The target is a chemotaxis protein with this sequence: MSDDETDVLEFSLGAGRYCIDIAHVDEIVDAGEDVTPIPNSEQHVIGVVDLRGETTTVVDPRVKLGEDGAADGTRIVVLSDHDATGLLVDDVHEVEAVGEAALDESAASETTRGIIRRDDRFVVWVEPDALV

The starting minibinder is: NDDGYIPQYDDVSFRLRMRKIARLLLRLFRSGEITREELRNEAVAVEYVRAQSVAFRDFLRYVRHDPRARRRFERELREIIEEILRNN

Here is the predicted structure of the unmutated complex.
């Protein structure tokens, strides 16, 4: 537990691997019920689900990340910083500490803080505020 | 909570909760809200966690009712406390 490390949640969208700081994550739930579409919503808004009596807006992170694929993920990452909002992702894989030295910021953008090189893959560190 | 719902926690969700507990306890210790003696008492540390939010209370209820989760929680909580006290 080091001051120069950040705990991140690693998740997948298609073949891509992504992570976000767990400070942004409230909980992870299964996408067990169909999302109810909202008429005339923005392209990245899939719809709403009921989570324990509270309506949660479900967002497709693929849209703002420019990723291909259908919004048919199995998990919802509920965000701390956005009231009743969650990201629909294909799966979640790991919670782990990442040192700032591992982050390559040369490809940073509005949606991404940078890229982390793992043993056999790249993980894109995303900014959830830019995805909602 | 009191509607009969007990959230289920797979490995990743469990790790999420434990990492958030580690950060909470570190923050409370550095701020002086929890003393070194209180932090060494795992039962007291758990009460600070339970008081923080509904999400932690739900997690602790799950842990209480699943013997494998309880053993994992107790082991990982002890490790968290030891690391905080060693490094601060």
């Amino acid at each position: 537990m080091s001051d120069d490390e950040t705990d991140v949640l690693e998740f997948s969208l298609g073949a891509g691997r992504y992570c976000i700081d767990i400070a942004h994550v409230d909980e992870i739930v299964d996408a067990g019920e169909d999302v109810t579409p909202i008429p005339n919503s923005e392209q990245h808004v899939i719809g709403v689900v009921d989570l324990r009596g509270e309506t949660t807006t479900v967002v497709d992170p693929r849209v703002k990340l420019g990723e291909d694929g259908a919004a048919d993920g199995t998990r919802i990452v509920v965000l701390s910083d956005h009231d009743a909002t969650g990201l629909l992702v294909d799966d979640v894989h790991e919670v782990e500490a990442v040192g700032e030295a591992a982050l390559d910021e040369s490809a940073a953008s509005e949606t991404t803080r940078g890229i982390i090189r793992r043993d056999d893959r790249f993980v894109v560190w995303v900014e959830p505020d830019a995805l909602v | 909570n009191d509607d009969g719902y007990i959230p289920q926690y797979d490995d990743v969700s469990f790790r999420l909760r434990m990492r958030k507990i580690a950060r909470l306890l570190l923050r409370l210790f550095r701020s002086g809200e929890i003393t070194r003696e209180e932090l060494r008492n795992e039962a007291v540390a758990v009460e600070y966690v339970r008081a923080q939010s509904v999400a932690f209370r739900d997690f602790l209820r799950y842990v209480r009712h699943d013997p494998r989760a309880r053993r994992r929680f107790e082991r990982e909580l002890r490790e968290i406390i030891e690391e905080i006290l060693r490094n601060n």

All structures and binding outcomes here are predicted by computation; none is measured in a laboratory.

Problem: The first candidate puts histidine in place of binder Arg19 and tyrosine in place of Arg23. Both arginines form salt bridges with target Asp7, and Arg19 also rests against target Val95. Does it outperform the incumbent, for now the starting design?

Solution: No, it is predicted to underperform badly. Both replacements hydrogen-bond to target Asp7 and touch target Ile22, but this probably cannot replace the lost charge pairing.

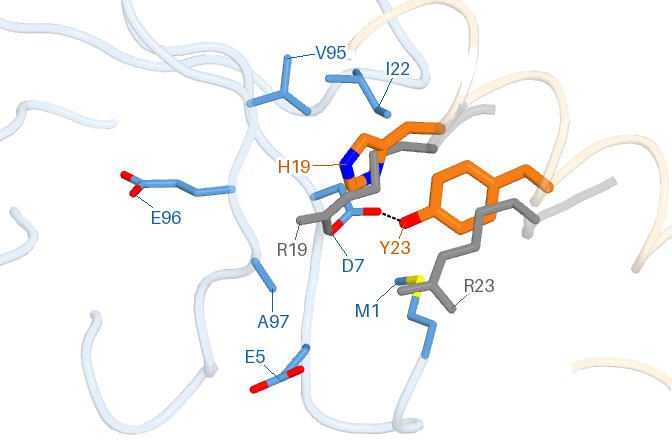
Histidine at binder position 19 and tyrosine at 23 near target Asp7 and Ile22, with old side chains gray, new ones orange and target residues blue. Here and below, any dashes link polar atoms that lie close in one sampled model; the discussion ignores those that don't recur across predictions.

Problem: Binder Leu16 lies against target Ile22, Val25, Glu27 and Ile28. Does tryptophan in its place, with phenylalanine in place of the salt-bridging Arg19, weaken or strengthen association?

Solution: It greatly weakens predicted association, and no reliable bound arrangement emerges. Excess bulk, the lost charge or both may be responsible.

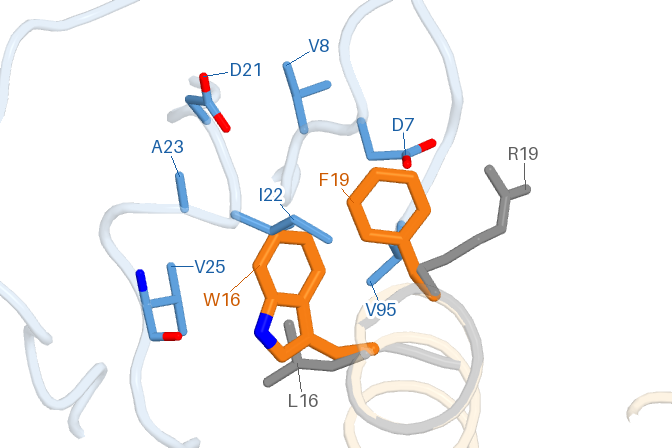
Tryptophan at binder position 16 and phenylalanine at 19, overlaid on the incumbent's pose near target Asp7 and Ile22.

Problem: This candidate has glutamate in place of binder Arg15, valine in place of Arg19 and methionine in place of Leu26. The originals meet target Glu94, Asp7 and Met1, respectively. Is binding better, worse or the same?

Solution: Worse, by prediction. Binder Glu15 and Val19 still touch target Val95, but both salt bridges disappear, and binder Met26 only grazes target Met1. Removing positive charges beside acidic residues is a likely cost.

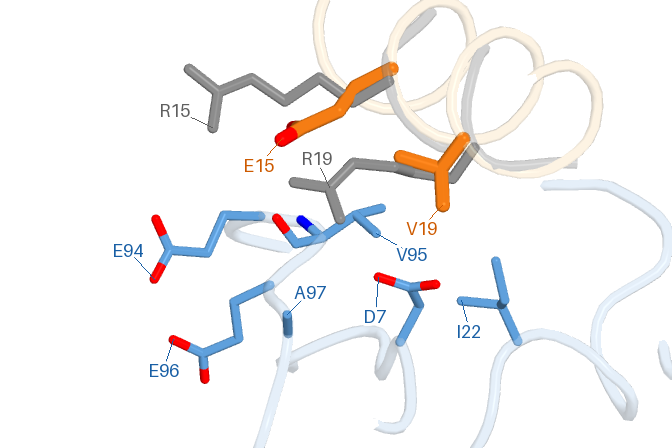
Glutamate at binder position 15 and valine at 19 near target Asp7, Glu94 and Val95.

Problem: Binder Arg15 pairs with target Glu94, while binder Ala22 and, faintly, Ile84 touch target Met1. In which direction do histidine in place of Arg15, glutamate in place of Ala22 and methionine in place of Ile84 push binding?

Solution: Downward, as modelled. Binder His15 touches target Val95 but forms no salt bridge, and the other two make no lasting contact. Any of these losses could contribute.

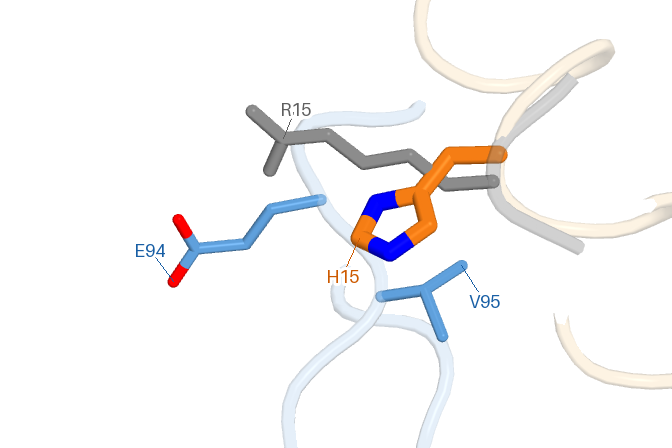
Histidine in place of binder Arg15 beside target Glu94 and Val95.

Problem: Consider alanine in place of binder Leu16, which covers the patch around target Ile22, and methionine in place of Ile84, which brushes target Met1. Is affinity likely to rise or fall?

Solution: It is expected to fall sharply, with no dependable placement of the binder. Alanine is probably too small to cover the patch, though its effect is not isolated.

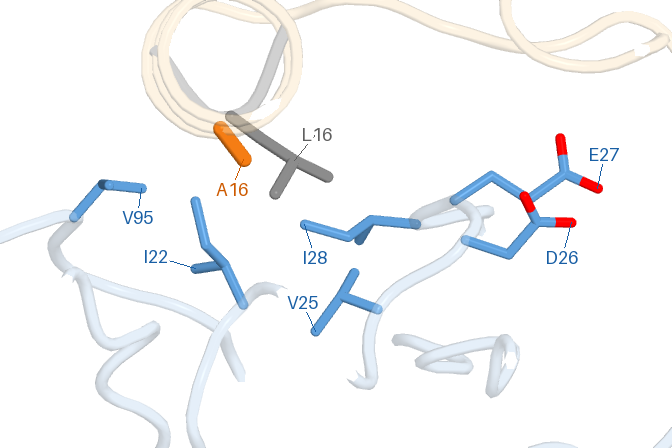
Alanine in place of binder Leu16 near target Ile22, Val25 and Ile28.

Problem: Next come lysine in place of binder Arg15, the partner of target Glu94; phenylalanine in place of Leu16, on the hydrophobic patch; and arginine in place of Val54, which has no stable contact. Does this candidate outperform the incumbent?

Solution: Yes, it is predicted to, and all three mutations carry forward. Binder Phe16 keeps leucine's contacts and adds target Asp26, suggesting a fuller fit. Binder Lys15 touches target Val95 without the salt bridge, and Arg54 skims the target. Elsewhere, binder Ser13 hydrogen-bonds to target Arg75, and binder Asp58 pairs with target Arg52.

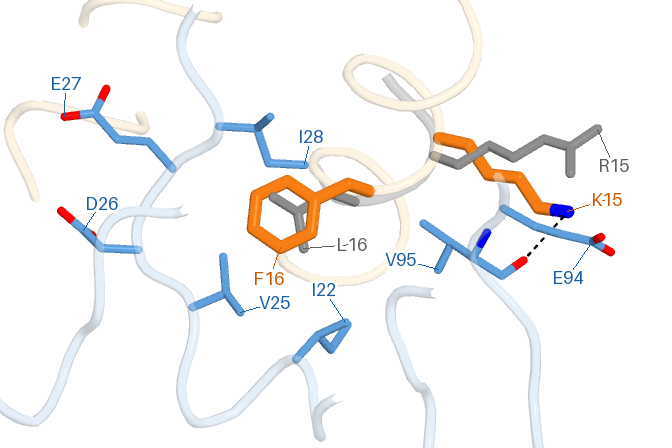
Phenylalanine at binder position 16 and lysine at 15 near target Ile22, Ile28 and Val95.

Problem: Binder Phe16 spans target Ile22 and Val25 through Ile28. Does restoring leucine in its place weaken or strengthen association?

Solution: It weakens computed association. Leucine misses target Asp26 and Glu27, and the links made by binder Ser13 and Asp58 vanish. This single mutation shows that phenylalanine contributes, probably through its broader surface.

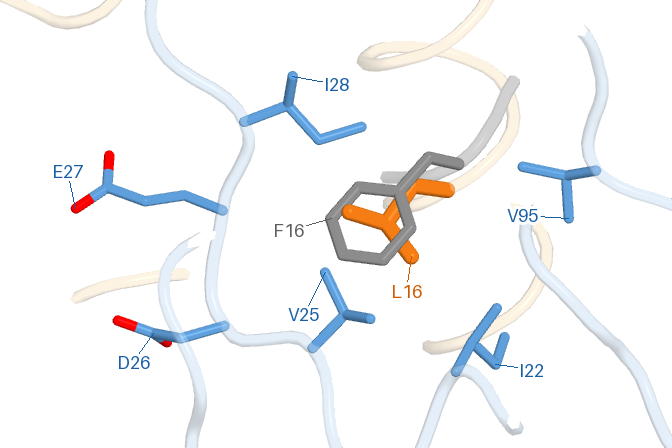
Leucine in place of binder Phe16 near target Ile22, Val25 and Ile28.

Problem: With proline in place of binder Phe16, on that same patch, is binding better, worse or the same?

Solution: Far worse in the prediction, which finds no convincing complex. Proline removes the aromatic ring and, lacking a backbone amide hydrogen, probably disrupts the binder's first helix.

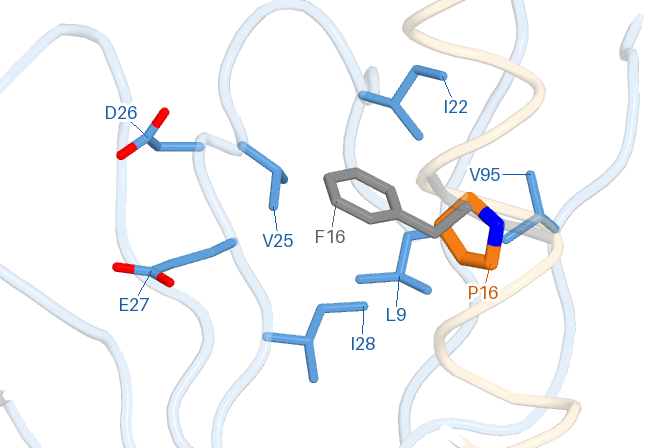
Proline in place of binder Phe16, overlaid on the incumbent's pose near target Ile22 and Ile28.

Problem: Binder Ser53, in a loop, lightly touches target Asp26. In which direction does methionine in its place push binding?

Solution: Downward, by prediction. Methionine finds no steady partner, binder Phe16 loses target Glu27, and binder Arg17 loses its hydrogen bond to target Asp26. The larger side chain may shift the neighboring interface.

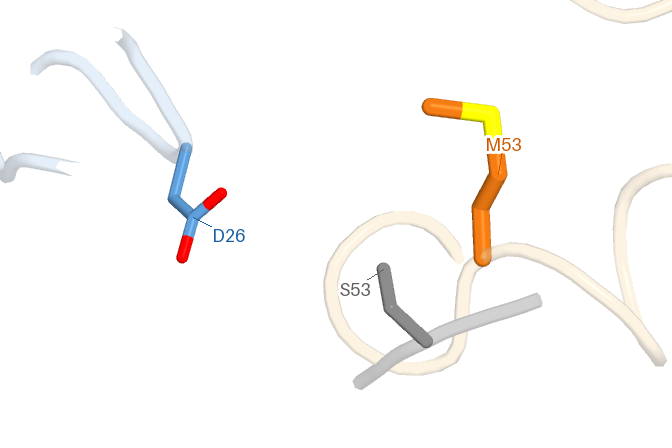
Methionine in place of binder Ser53 near target Asp26.

Problem: Take leucine in place of binder Phe16 on the patch, proline in place of the noncontacting Ala43, and glutamate in place of Arg54, which grazes target Arg52 and Glu54. Is this candidate likely to gain or lose affinity?

Solution: It is expected to lose affinity. Leucine gives up target Asp26, and neither other newcomer holds a contact. Leucine alone is already unfavorable, so the roles of the others remain unclear.

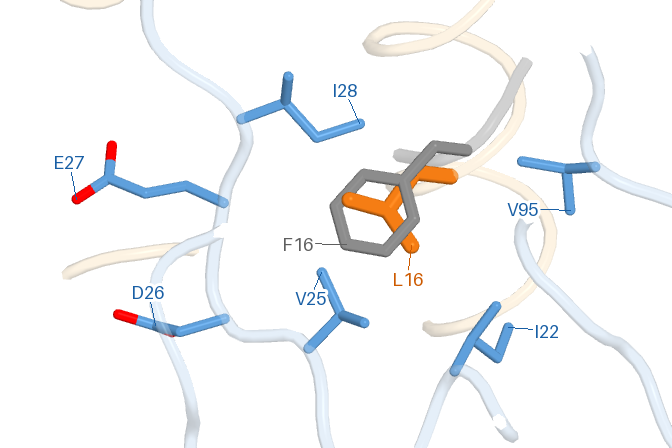
Leucine in place of binder Phe16 beside target Ile22 and Val25 through Ile28.

Problem: Binder Arg17 hydrogen-bonds to the backbone of target Asp26. Does a candidate with methionine in its place outperform the incumbent?

Solution: No, they are predicted to perform alike, and arginine stays. The hydrogen bond disappears while binder Arg54 settles against target Arg52, so the bond seems dispensable or compensated.

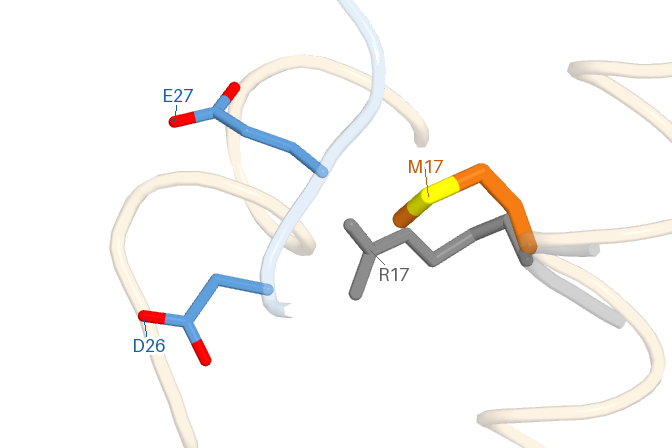
Methionine in place of binder Arg17 near target Asp26 and Glu27.

Problem: Binder Ser13, in the first helix, hydrogen-bonds to target Arg75. Does threonine in its place weaken or strengthen association?

Solution: It strengthens predicted association, making this the incumbent. Threonine trades the hydrogen bond for contact with target Ile28; its extra methyl group plausibly extends the hydrophobic packing beside binder Phe16.

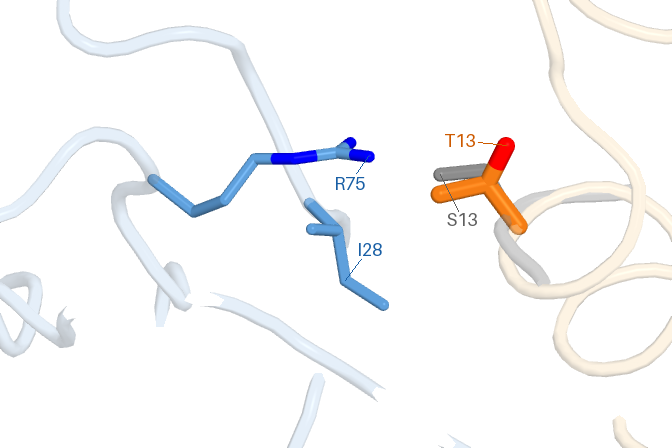
Threonine in place of binder Ser13 near target Ile28 and Arg75.

Problem: Binder Arg19 pairs with target Asp7, and binder Lys20 hydrogen-bonds to the backbone of target Ile22 and Val25. With aspartate in place of Arg19 and leucine in place of Lys20, is binding better, worse or the same?

Solution: Much worse, as computed, with no trustworthy binding geometry. Aspartate probably repels target Asp7, and leucine's side chain cannot donate hydrogen bonds.

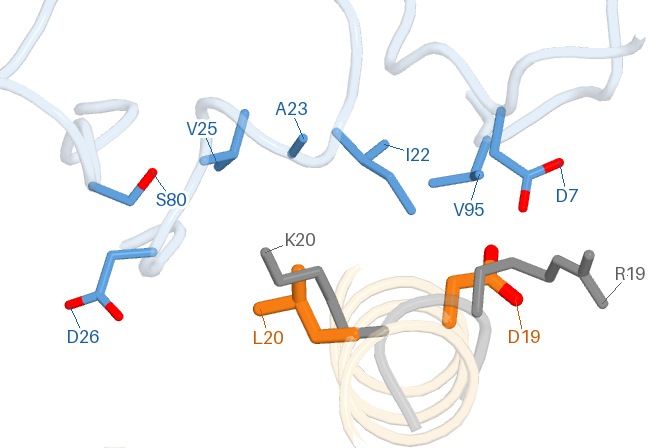
Aspartate at binder position 19 and leucine at 20 near target Asp7, Ile22 and Val25.

Problem: Binder Arg54, in the fourth helix, sits near the likewise positive target Arg52. In which direction does serine in its place push binding?

Solution: Nowhere; predicted binding stays put, as does the incumbent. Serine touches target Arg52 and binder Ala55 reaches target Glu27, but relieving the like-charge encounter apparently matters little.

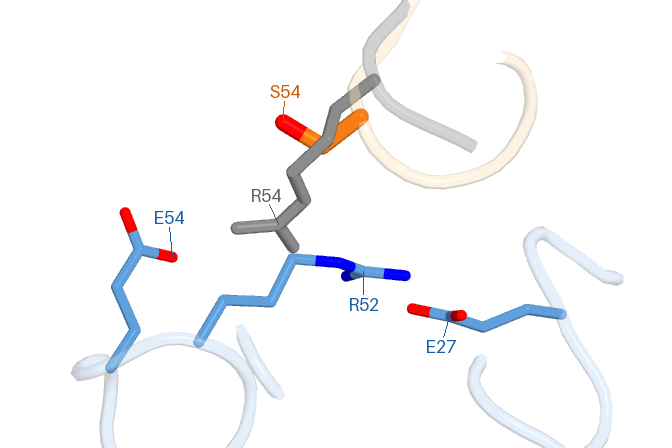
Serine in place of binder Arg54 near target Glu27 and Arg52.

Problem: Consider tryptophan in place of binder Phe16, on the patch, and tyrosine in place of Asp58, which pairs with target Arg52. Is affinity likely to rise or fall?

Solution: It is predicted to fall steeply, leaving the binder's position uncertain. Both candidates with tryptophan here fare poorly, hinting that it is too large, although each carries another mutation.

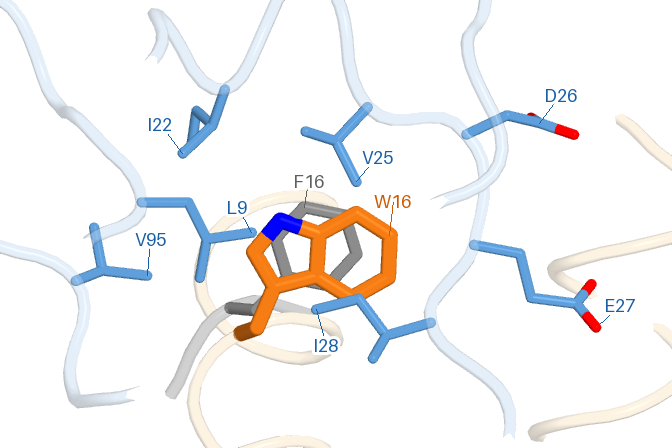
Tryptophan in place of binder Phe16 near target Ile22, Val25 and Ile28.

Problem: Neither binder Pro7, in a loop, nor binder Arg57, in the fourth helix, consistently touches the target. Does a candidate with arginine in place of Pro7 and glutamine in place of Arg57 outperform the incumbent?

Solution: Yes, in the prediction, and both mutations are kept. Binder Arg7 forms a salt bridge with target Glu27 despite nearby target Arg52, while binder Gln57 remains unengaged. The bridge is a plausible cause, but neither mutation is tested alone.

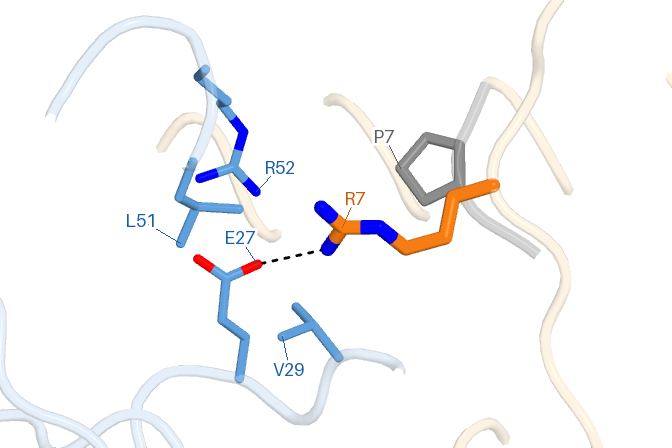
Arginine in place of binder Pro7 near target Glu27 and Arg52.

Problem: Binder Arg23, Asp58 and Glu83 engage target Asp7, Arg52 and Met1, respectively. Do glutamate in place of Arg23, tyrosine in place of Asp58 and leucine in place of Glu83 weaken or strengthen association?

Solution: They severely weaken modelled association. Tyrosine hydrogen-bonds to target Arg52, but the other two disengage, and binder Arg30 loses target Asp3. The binder probably loses its hold on the target's acidic amino-terminal stretch.

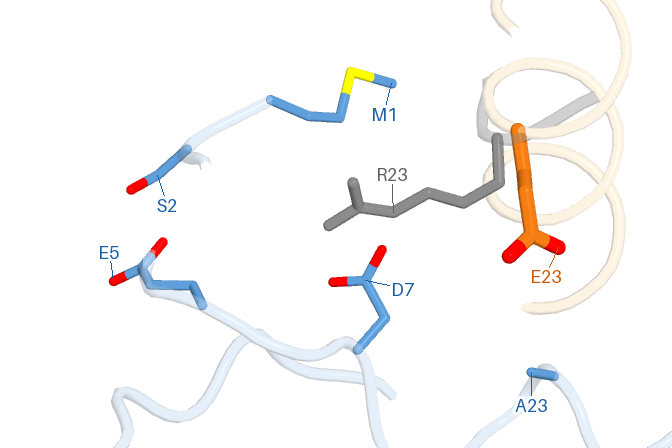
Glutamate in place of binder Arg23 near target Met1, Glu5 and Asp7.

Problem: Binder Ile80, in the fifth helix, has no persistent target contact. With tyrosine in its place, is binding better, worse or the same?

Solution: About the same, by prediction, so isoleucine stays. Tyrosine merely brushes target Met1, probably too lightly to matter.

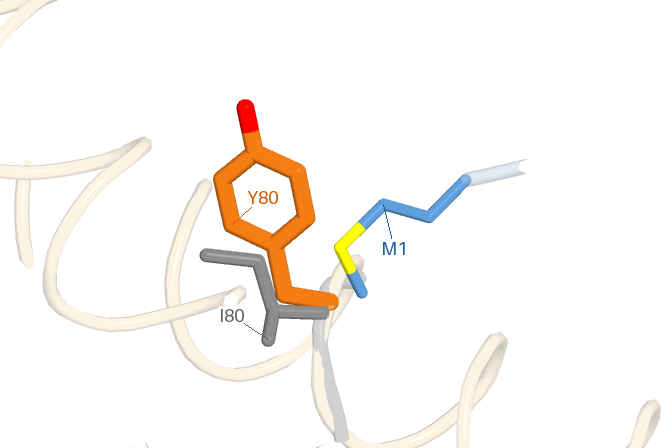
Tyrosine in place of binder Ile80 near target Met1.

The best design overall carries Arg7, Thr13, Lys15, Phe16, Arg54 and Gln57, and is predicted to bind far better than the start, with a confidently modelled interface. Its sequence is: NDDGYIRQYDDVTFKFRMRKIARLLLRLFRSGEITREELRNEAVAVEYVRAQSRAFQDFLRYVRHDPRARRRFERELREIIEEILRNN

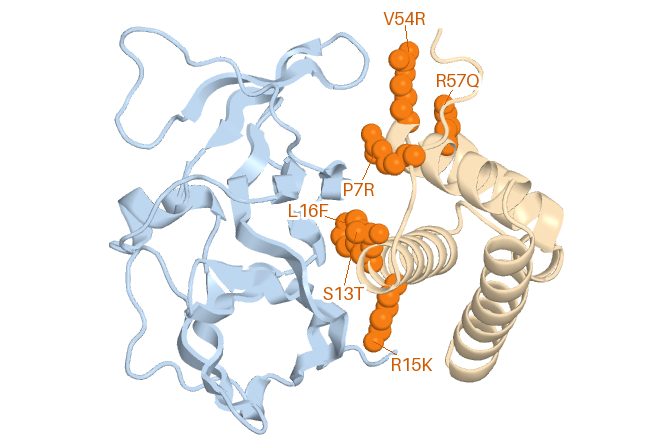
The whole final complex, with the target pale blue, the binder pale orange and side chains that differ from the start as orange spheres.

The predictions favor a binder whose first helix sets a hydrophobic center among positive side chains. Phenylalanine is the best residue tried at binder position 16, covering target Ile22 and Val25 through Ile28, and threonine at 13 adds packing beside it. Around them, the favored design pairs binder Lys15 with target Glu94, binder Arg19 and Arg23 with target Asp7, and binder Arg7 with target Glu27, while binder Lys20 hydrogen-bonds to the target backbone. It also keeps binder Asp58 opposite target Arg52 and binder Glu83 against target Met1. Support for these polar positions comes from combined mutations, so their individual weights are uncertain.

Binder positions 17, 54 and 80 tolerate the single mutations tried. The predictions disfavor leucine or proline at 16, probably alanine and tryptophan there too, methionine at 53, and combinations that remove or reverse the positive charges facing target Asp7.